Nanobody designs against a Xanthomonadaceae response regulator

Target sequence: MGLDGKAVRVLLVEDEPTLMMVLEQAIAQVGYDVSKTAEDLPTALACAEEAAFDVAVLDVNLNGVESYPVADRLVELGVPFLFTTGLGANRLPDRFKGTPFLEKPFRLKEIAAALQSLRQELEVH

Starting nanobody, numbered sequentially like the target: QVQLQESGGGLVQAGGSLRLSCAASGTIDDIFGMGWYRQAPGKEREFVATILSSGDKYYADSVKGRFTISRDNAKNTVYLQMNSLKPEDTAVYYCAVVRADNLTDFYWGQGTQVTVSS

Computed backbone of the complex, before any changes:
């Protein structure tokens, strides 16, 4: 539940359709509204400009292309976000060093906790 | 480990109905969701329907109003009632289970063939 009593809105960026569906369902079940989805970098960049969400969940790898340009835009817009990744040894660029981060595979409780951290960032303003 | 046993597939004329069943056993105390996917020859596996442990149900747009998912919690069995079947519904239907302890991996059944003749 967001600051004004409405569910916090989430941009979900994930290139794998089956995981996209599961994540939409999981995010909804833990109390958030998936207001936008994107399956590739161009669509994610377009979504970032629409201001129709409060926080974002970004897969690092989108069909072999990294999502960092989307993350850079979200930083410019002041939108809290977290990364998901399938690479166990993946290193994020230094500019994202403090960004919340979930390594696949992850649990329902882990994405719930990560989203709660993003929600707290919104409440701080 | 999760084991899935599917049944109920077959051959039916367009406009007909079938009911699929999938029973789950094994490590099933933390199921997040159970559902159905399908794969037609030469196509990618696509989502059909899911029912979450919460009872919430989700359907692909192509099957809304024609398919109904339900669950018997006592038997850990999910059902897919398929009405008003079309030749485009012809596919192998796979039961899928997702556990809350691992959202990124699916447990899949062996698949059951559904063939809808025109």
């Amino acid at each position: 539940m967001g600051l004004d009593g409405k569910a916090v809105r989430v941009l979900l960026v994930e290139d794998e359709p089956t995981l996209m569906m599961v994540l939409e369902q999981a995010i909804a079940q833990v109390g958030y509204d998936v207001s936008k989805t994107a399956e590739d970098l161009p669509t994610a960049l377009a979504c970032a400009e629409e201001a129709a969400f409060d926080v974002a969940v970004l897969d690092v790898n989108l069909n072999g292309v990294e999502s960092y340009p989307v993350a850079d835009r979200l930083v410019e817009l002041g939108v809290p976000f977290l990364f998901t990744t399938g690479l166990g040894a993946n290193r994020l660029p230094d500019r994202f060093k403090g960004t919340p981060f979930l390594e696949k595979p992850f649990r329902l409780k882990e994405i719930a906790a990560a989203l709660q951290s993003l929600r707290q960032e919104l409440e701080v303003h | 480990q999760v084991q899935l046993q599917e049944s109920g597939g077959g051959l039916v004329q367009a406009g007909g109905s079938l009911r699929l069943s999938c029973a789950a056993s094994g490590t099933i105390d933390d199921i997040f969701g159970m559902g159905w996917y399908r794969q037609a020859p030469g196509k990618e596996r696509e989502f059909v329907a899911t029912i979450l442990s919460s009872g919430d149900k989700y359907y692909a747009d192509s099957v809304k109003g024609r398919f109904t998912i339900s669950r018997d919690n006592a038997k850990n069995t999910v059902y897919l009632q398929m009405n008003s079947l079309k030749p485009e519904d012809t596919a192998v239907y796979y039961c899928a289970v997702v556990r809350a302890d691992n959202l990124t991996d699916f447990y899949w059944g062996q698949g059951t063939q559904v063939t809808v003749s025109s």

All structures and binding effects here were computed, not measured in a laboratory.

Candidate 1. T50V+A100G was made on the starting design, the first template. In CDR2, T50 grazed target Q25; in CDR3, A100 packed against target L108 and shared a backbone hydrogen bond with it. The predicted effect on affinity was strongly detrimental. V50 reached target M21, and G100 kept the bond but lost the packing, which may have contributed.

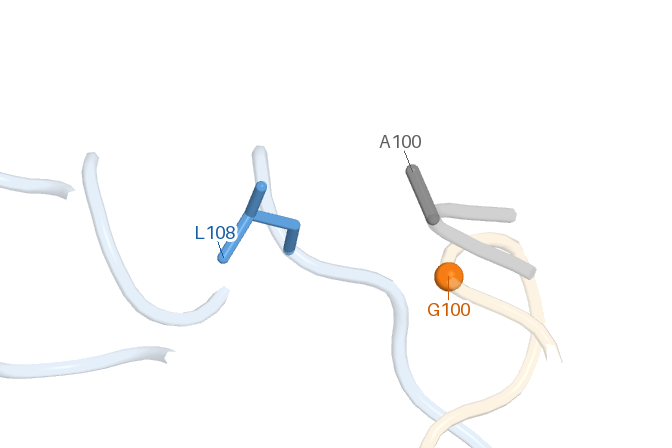
A100G beside target L108, with the old side chain gray, the new one orange and target residues blue. Dashes in these pictures mark polar contacts in a single prediction; only those that persist from model to model count as bonds in the text.

Candidate 2. D101S+L103F changed CDR3. D101 formed a salt bridge with target R107, while L103 packed on target V22, R107 and L108 and bonded backbone to backbone with target F106. Predicted affinity fell far below the template's. The pose shifted and both bonds disappeared. Serine has no charge to offer arginine, and the phenyl ring, now reaching target L23 and A26, may have fitted poorly.

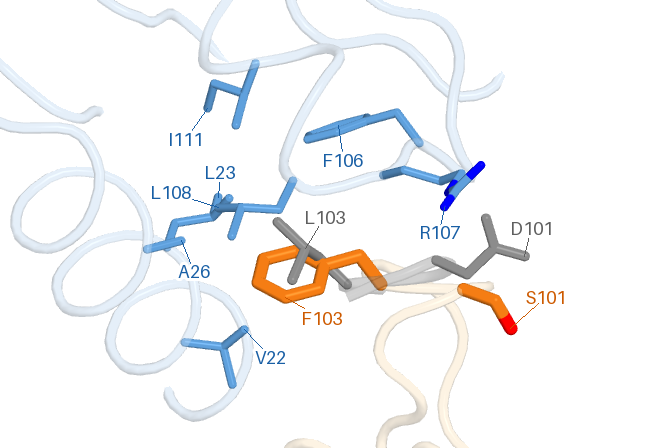
L103F and D101S with target V22, L23, A26, F106, R107, L108 and I111.

Candidate 3. T50M+Y58F+L103T replaced two CDR2 residues at target Q25, the grazing T50 and the packed Y58, along with the leucine between target V22 and L108. On modelled binding, the template had a large advantage. No reliable pose emerged, although a small, polar threonine seemed ill suited to that hydrophobic site.

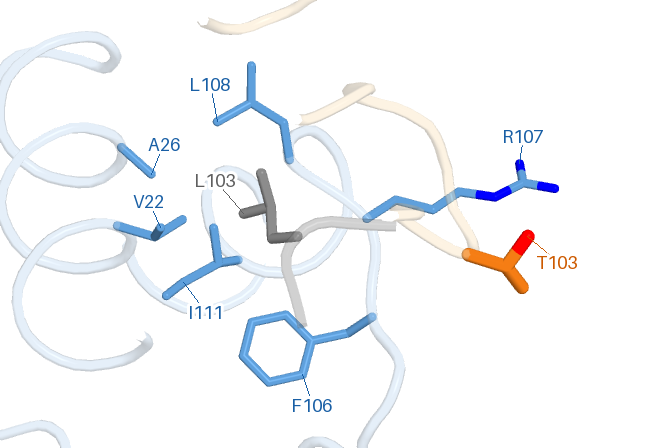
L103T laid onto the template's pose, with target V22, A26, F106, R107, L108 and I111.

Candidate 4. In F32L+S54A, the CDR1 phenylalanine had rested on target Q25, A26, Q29 and L108, while S54 in CDR2 only brushed Q29. Computed binding was reduced. In a shifted pose, L32 packed only on target V22 and A54 grazed Q25. Leucine probably could not cover the same surface as the flat ring.

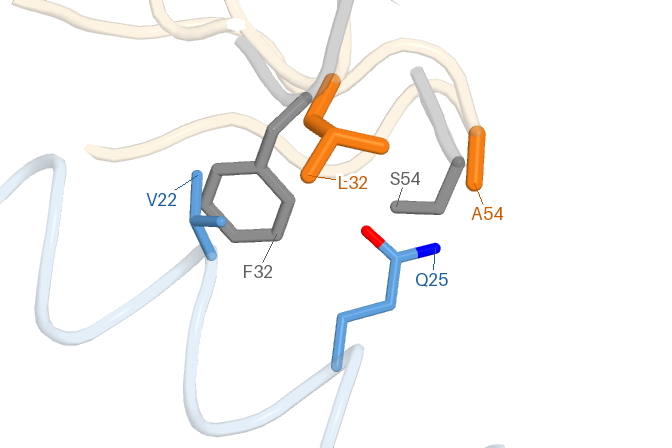
F32L and S54A near target V22 and Q25, with the old binder laid onto the new pose.

Candidate 5. L52T+V98W+L103I altered L52 in CDR2, which lay against target Q25, and V98 and L103 in CDR3, which both touched target V22. This variant was predicted to bind much less tightly than the template. T52 made only glancing contacts, W98 stayed on V22, and I103 kept the backbone bond but left V22. Looser packing at 52 and 103 may have outweighed a new hydrogen bond from binder T50 to Q25.

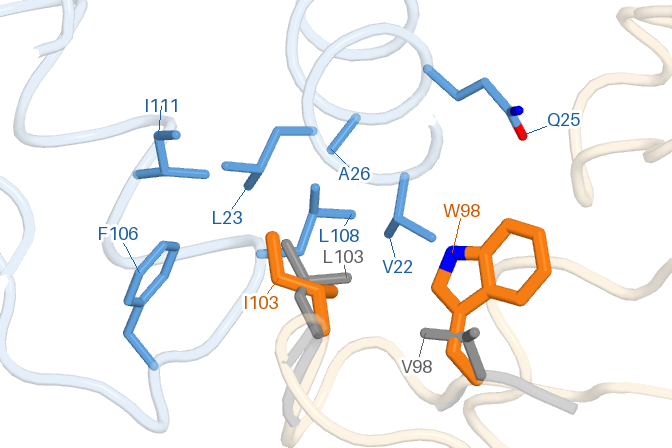
L103I and V98W with target V22, L23, Q25, A26, F106, L108 and I111.

Candidate 6. Y58F+L103W+F106Y involved Y58 on target Q25, L103 on target V22, R107 and L108, and the binder's CDR3 residue F106 on target T18 and V22. The expected effect on affinity was severely detrimental. The complex could not be modelled with confidence, so poor fit of the bulky tryptophan remained a guess.

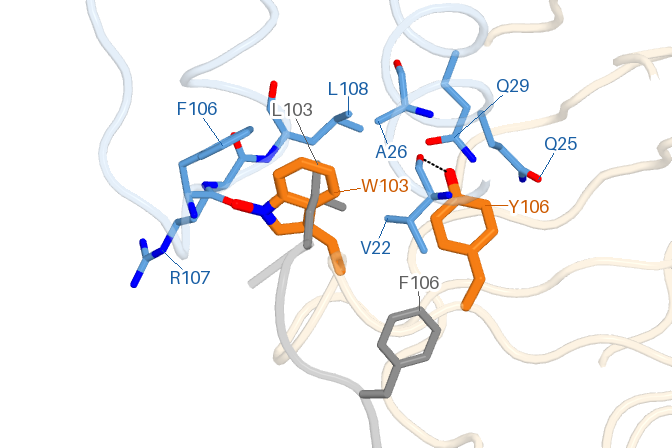
L103W and F106Y with target V22, Q25, A26, Q29, F106, R107 and L108.

Candidate 7. S54E+D101H replaced the serine at the edge of target Q29 and the aspartate paired with target R107. Predicted affinity was greatly diminished versus the template. There was no dependable pose to explain this, though histidine lacks the negative charge needed for the salt bridge.

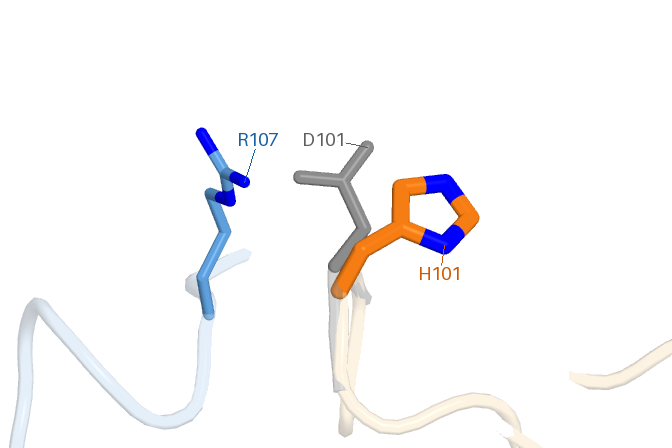
D101H beside target R107.

Candidate 8. Y58S+D101W removed the tyrosine on target Q25 and the aspartate at target R107. The binding prediction favored the template by a wide margin. S58 touched target M21 instead, and W101 packed on R107 without a salt bridge. Packing may have been a poor substitute for charge pairing, but the tyrosine was lost too.

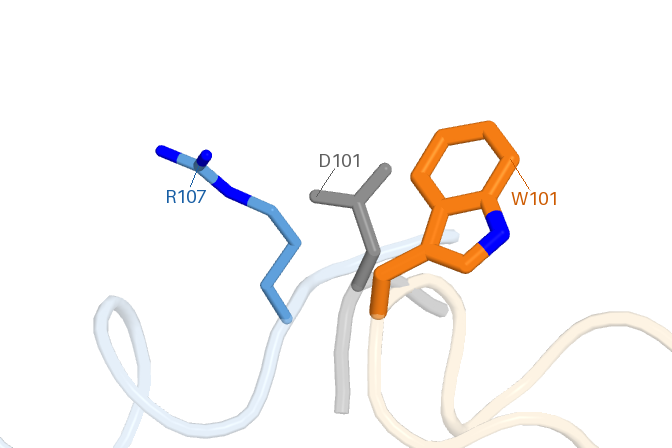
D101W beside target R107.

Candidate 9. F32M+A100R changed two residues that packed on target L108, with F32 also covering Q25, A26 and Q29. Modelled binding was weaker. R100 kept the alanine's contacts, while M32 moved to target V22 and formed a backbone hydrogen bond to Q25. Binder L103 and T104 lost their packing on target V22 and L19, respectively, suggesting that CDR3 sat less well.

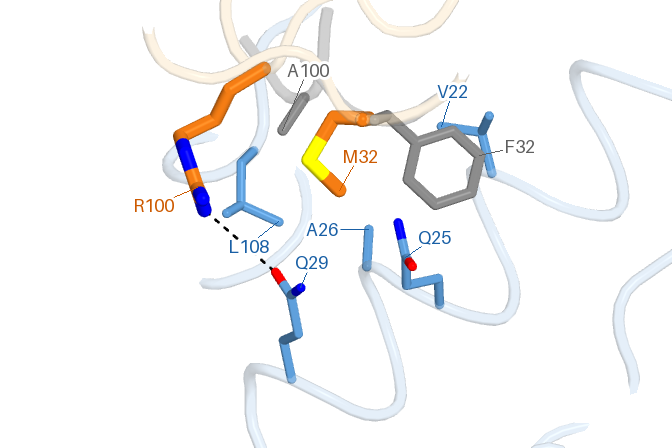
F32M and A100R near target V22, Q25, A26, Q29 and L108, with the old binder laid onto the new pose.

Candidate 10. S53N+S54N+A100E changed S53 in CDR2, which had no stable contact, S54, which skimmed target Q29, and A100, on target L108. The variant was predicted to bind more tightly and became the template. N53 hydrogen-bonded to Q29, N54 still only skimmed it, and E100 preserved both contacts with L108. Pairing the asparagine and glutamine amides plausibly helped, although no mutation was tested alone.

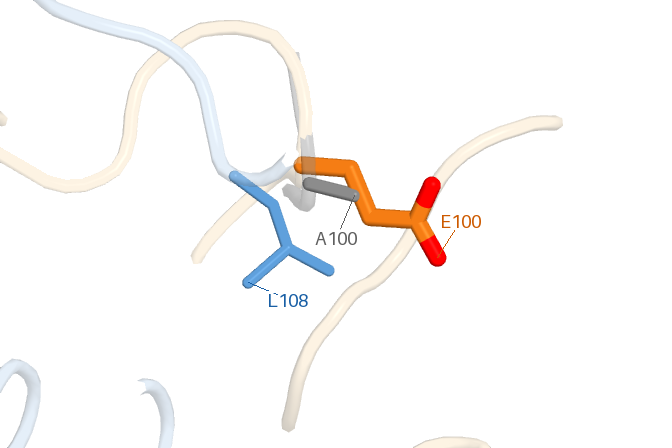
A100E beside target L108.

Candidate 11. F32V+D105G replaced the ring that now spanned target V22, Q25, A26, Q29 and L108, and a CDR3 aspartate just touching target P105. The predicted effect on affinity was detrimental. The pose moved, V32 retained only V22, G105 grazed target L19, and binder N53 lost its bond to Q29. Valine was probably too small to hold this region in place.

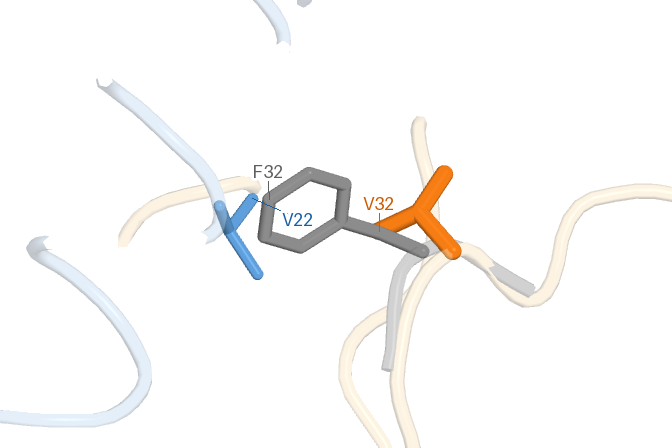
F32V near target V22, with the old binder laid onto the new pose.

Candidate 12. Y58N+F106L removed two binder rings, from target Q25 and from target T18 and V22, respectively. Computed affinity dropped far below the template's. N58 packed on target M21 and L106 on target E16, T18 and L19. Binder Y37 gained hydrogen bonds to E16 and T18, but binder F32 left target Q29 and L108, possibly a costly trade.

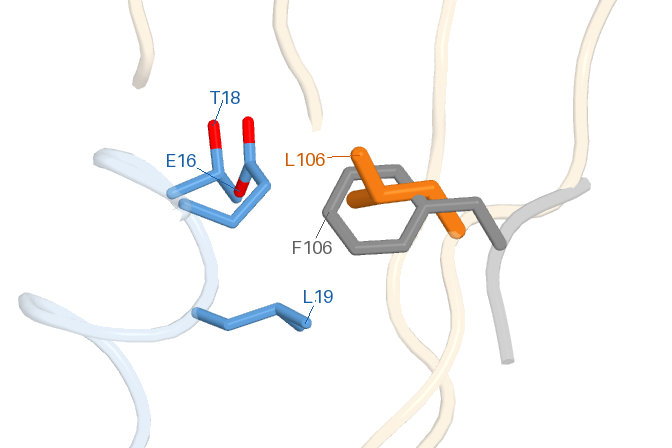
F106L near target E16, T18 and L19, with the old binder laid onto the new pose.

Candidate 13. Y58F+F106W changed the same residues, on target Q25 and on target T18 and V22, while keeping both aromatic. The template held a large advantage in predicted binding. W106 added target L19 to its contacts, whereas F58 scarcely reached Q25. The tyrosine hydroxyl may have mattered, but these modest changes did not explain so large a loss.

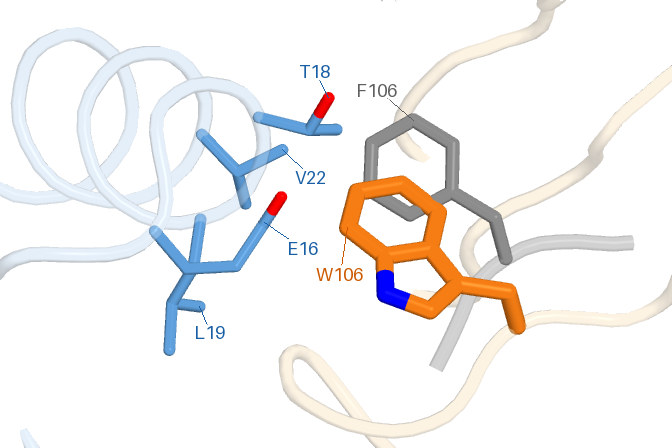
F106W with target E16, T18, L19 and V22.

Candidate 14. G33L+F106P replaced a CDR1 glycine with no lasting target contact and the binder phenylalanine on target T18 and V22. Predicted binding improved, and this became the template. L33 packed on V22, while P106 only brushed T18 and framework W108 gained contact there. Binder T50 bonded to target Q25 and L52 reached Q29, though F32 left Q25. Leucine may have taken over the hydrophobic cover of V22, but the two mutations were not separated.

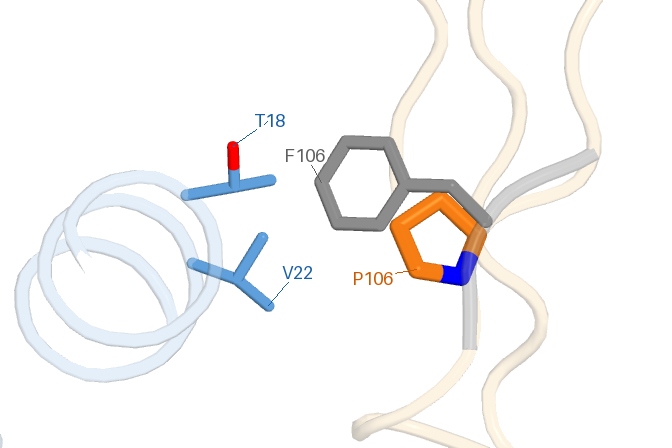
F106P near target T18 and V22.

Candidate 15. F32L+N102G+L103V changed F32, on target A26, Q29 and L108, N102 in CDR3, which grazed target P105 and F106, and L103, on target V22, F106 and L108. The variant was expected to bind less tightly than the template. G102 remained peripheral, L32 lost Q29, and V103 kept its backbone bond but lost V22. The smaller side chains at 32 and 103 probably left the surface underfilled.

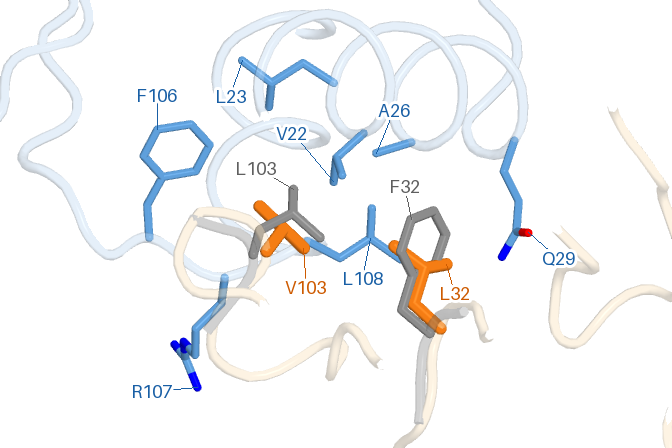
L103V and F32L with target V22, L23, A26, Q29, F106, R107 and L108.

Candidate 16. F32I+L52Y+D105L altered F32, on target A26, Q29 and L108, L52, on target Q25 and Q29, and D105, at the edge of target P105. The modelled effect on affinity was strongly detrimental. I32 kept only A26, Y52 only Q25, and L105 made no stable contact. Binder T50 and N53 lost their hydrogen bonds, so disruption around the two glutamines was a likely cause.

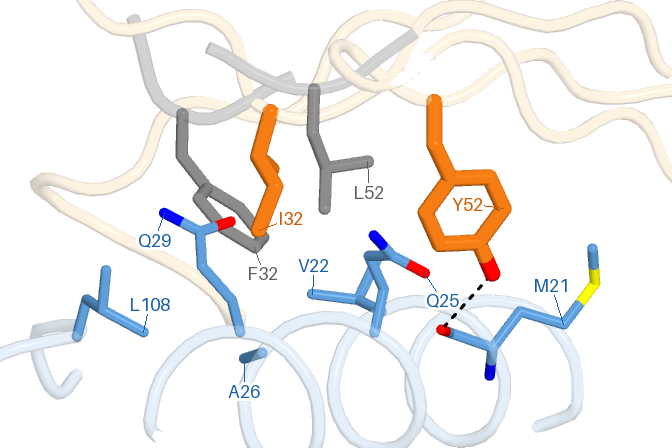
F32I and L52Y with target M21, V22, Q25, A26, Q29 and L108.

The best design was candidate 14, carrying G33L+S53N+S54N+A100E+F106P. It had a confidently modelled interface and was predicted to bind far better than the start.

Final sequence: QVQLQESGGGLVQAGGSLRLSCAASGTIDDIFLMGWYRQAPGKEREFVATILNNGDKYYADSVKGRFTISRDNAKNTVYLQMNSLKPEDTAVYYCAVVREDNLTDPYWGQGTQVTVSS

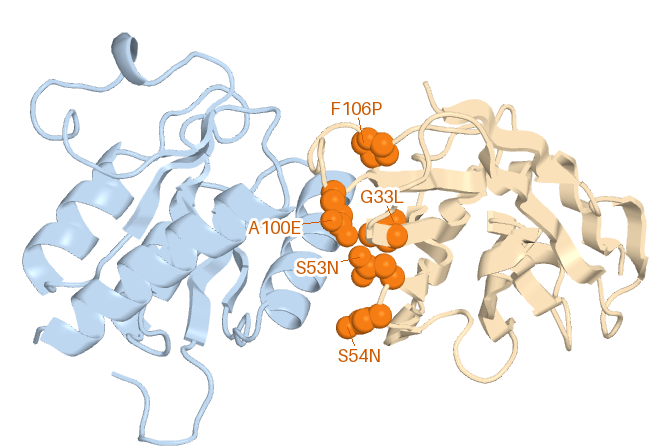
The final complex, with the target pale blue, the binder pale orange and the side chains that differ from the start as orange spheres.

The predictions favored hydrophobic cover of target V22, A26 and L108, supplied by binder F32, L33, V98 and L103. They also favored polar partners for the target's helical glutamines: binder T50 bonded to Q25, and N53 and N54 to Q29 in the final model, with L52 and Y58 packing alongside. CDR3 held the target backbone through bonds from E100 to L108 and from L103 to F106, while binder T104 packed on target L19 and the K104 to F106 loop. Framework Y37 and W108 covered target T18, and F47 covered M21.

The predictions argued against replacing binder F32, Y58, D101 or L103. Every such candidate fared worse, although all carried other mutations and the D101 salt bridge was not among the final contacts. Shrinking the ring at 32 looked unfavorable, as did larger, smaller or beta-branched residues at 103. Hydrogen bonds from binder Y37 to target E16 and T18 appeared only in weaker-ranked candidates, so they did not seem worth gaining at the expense of existing packing.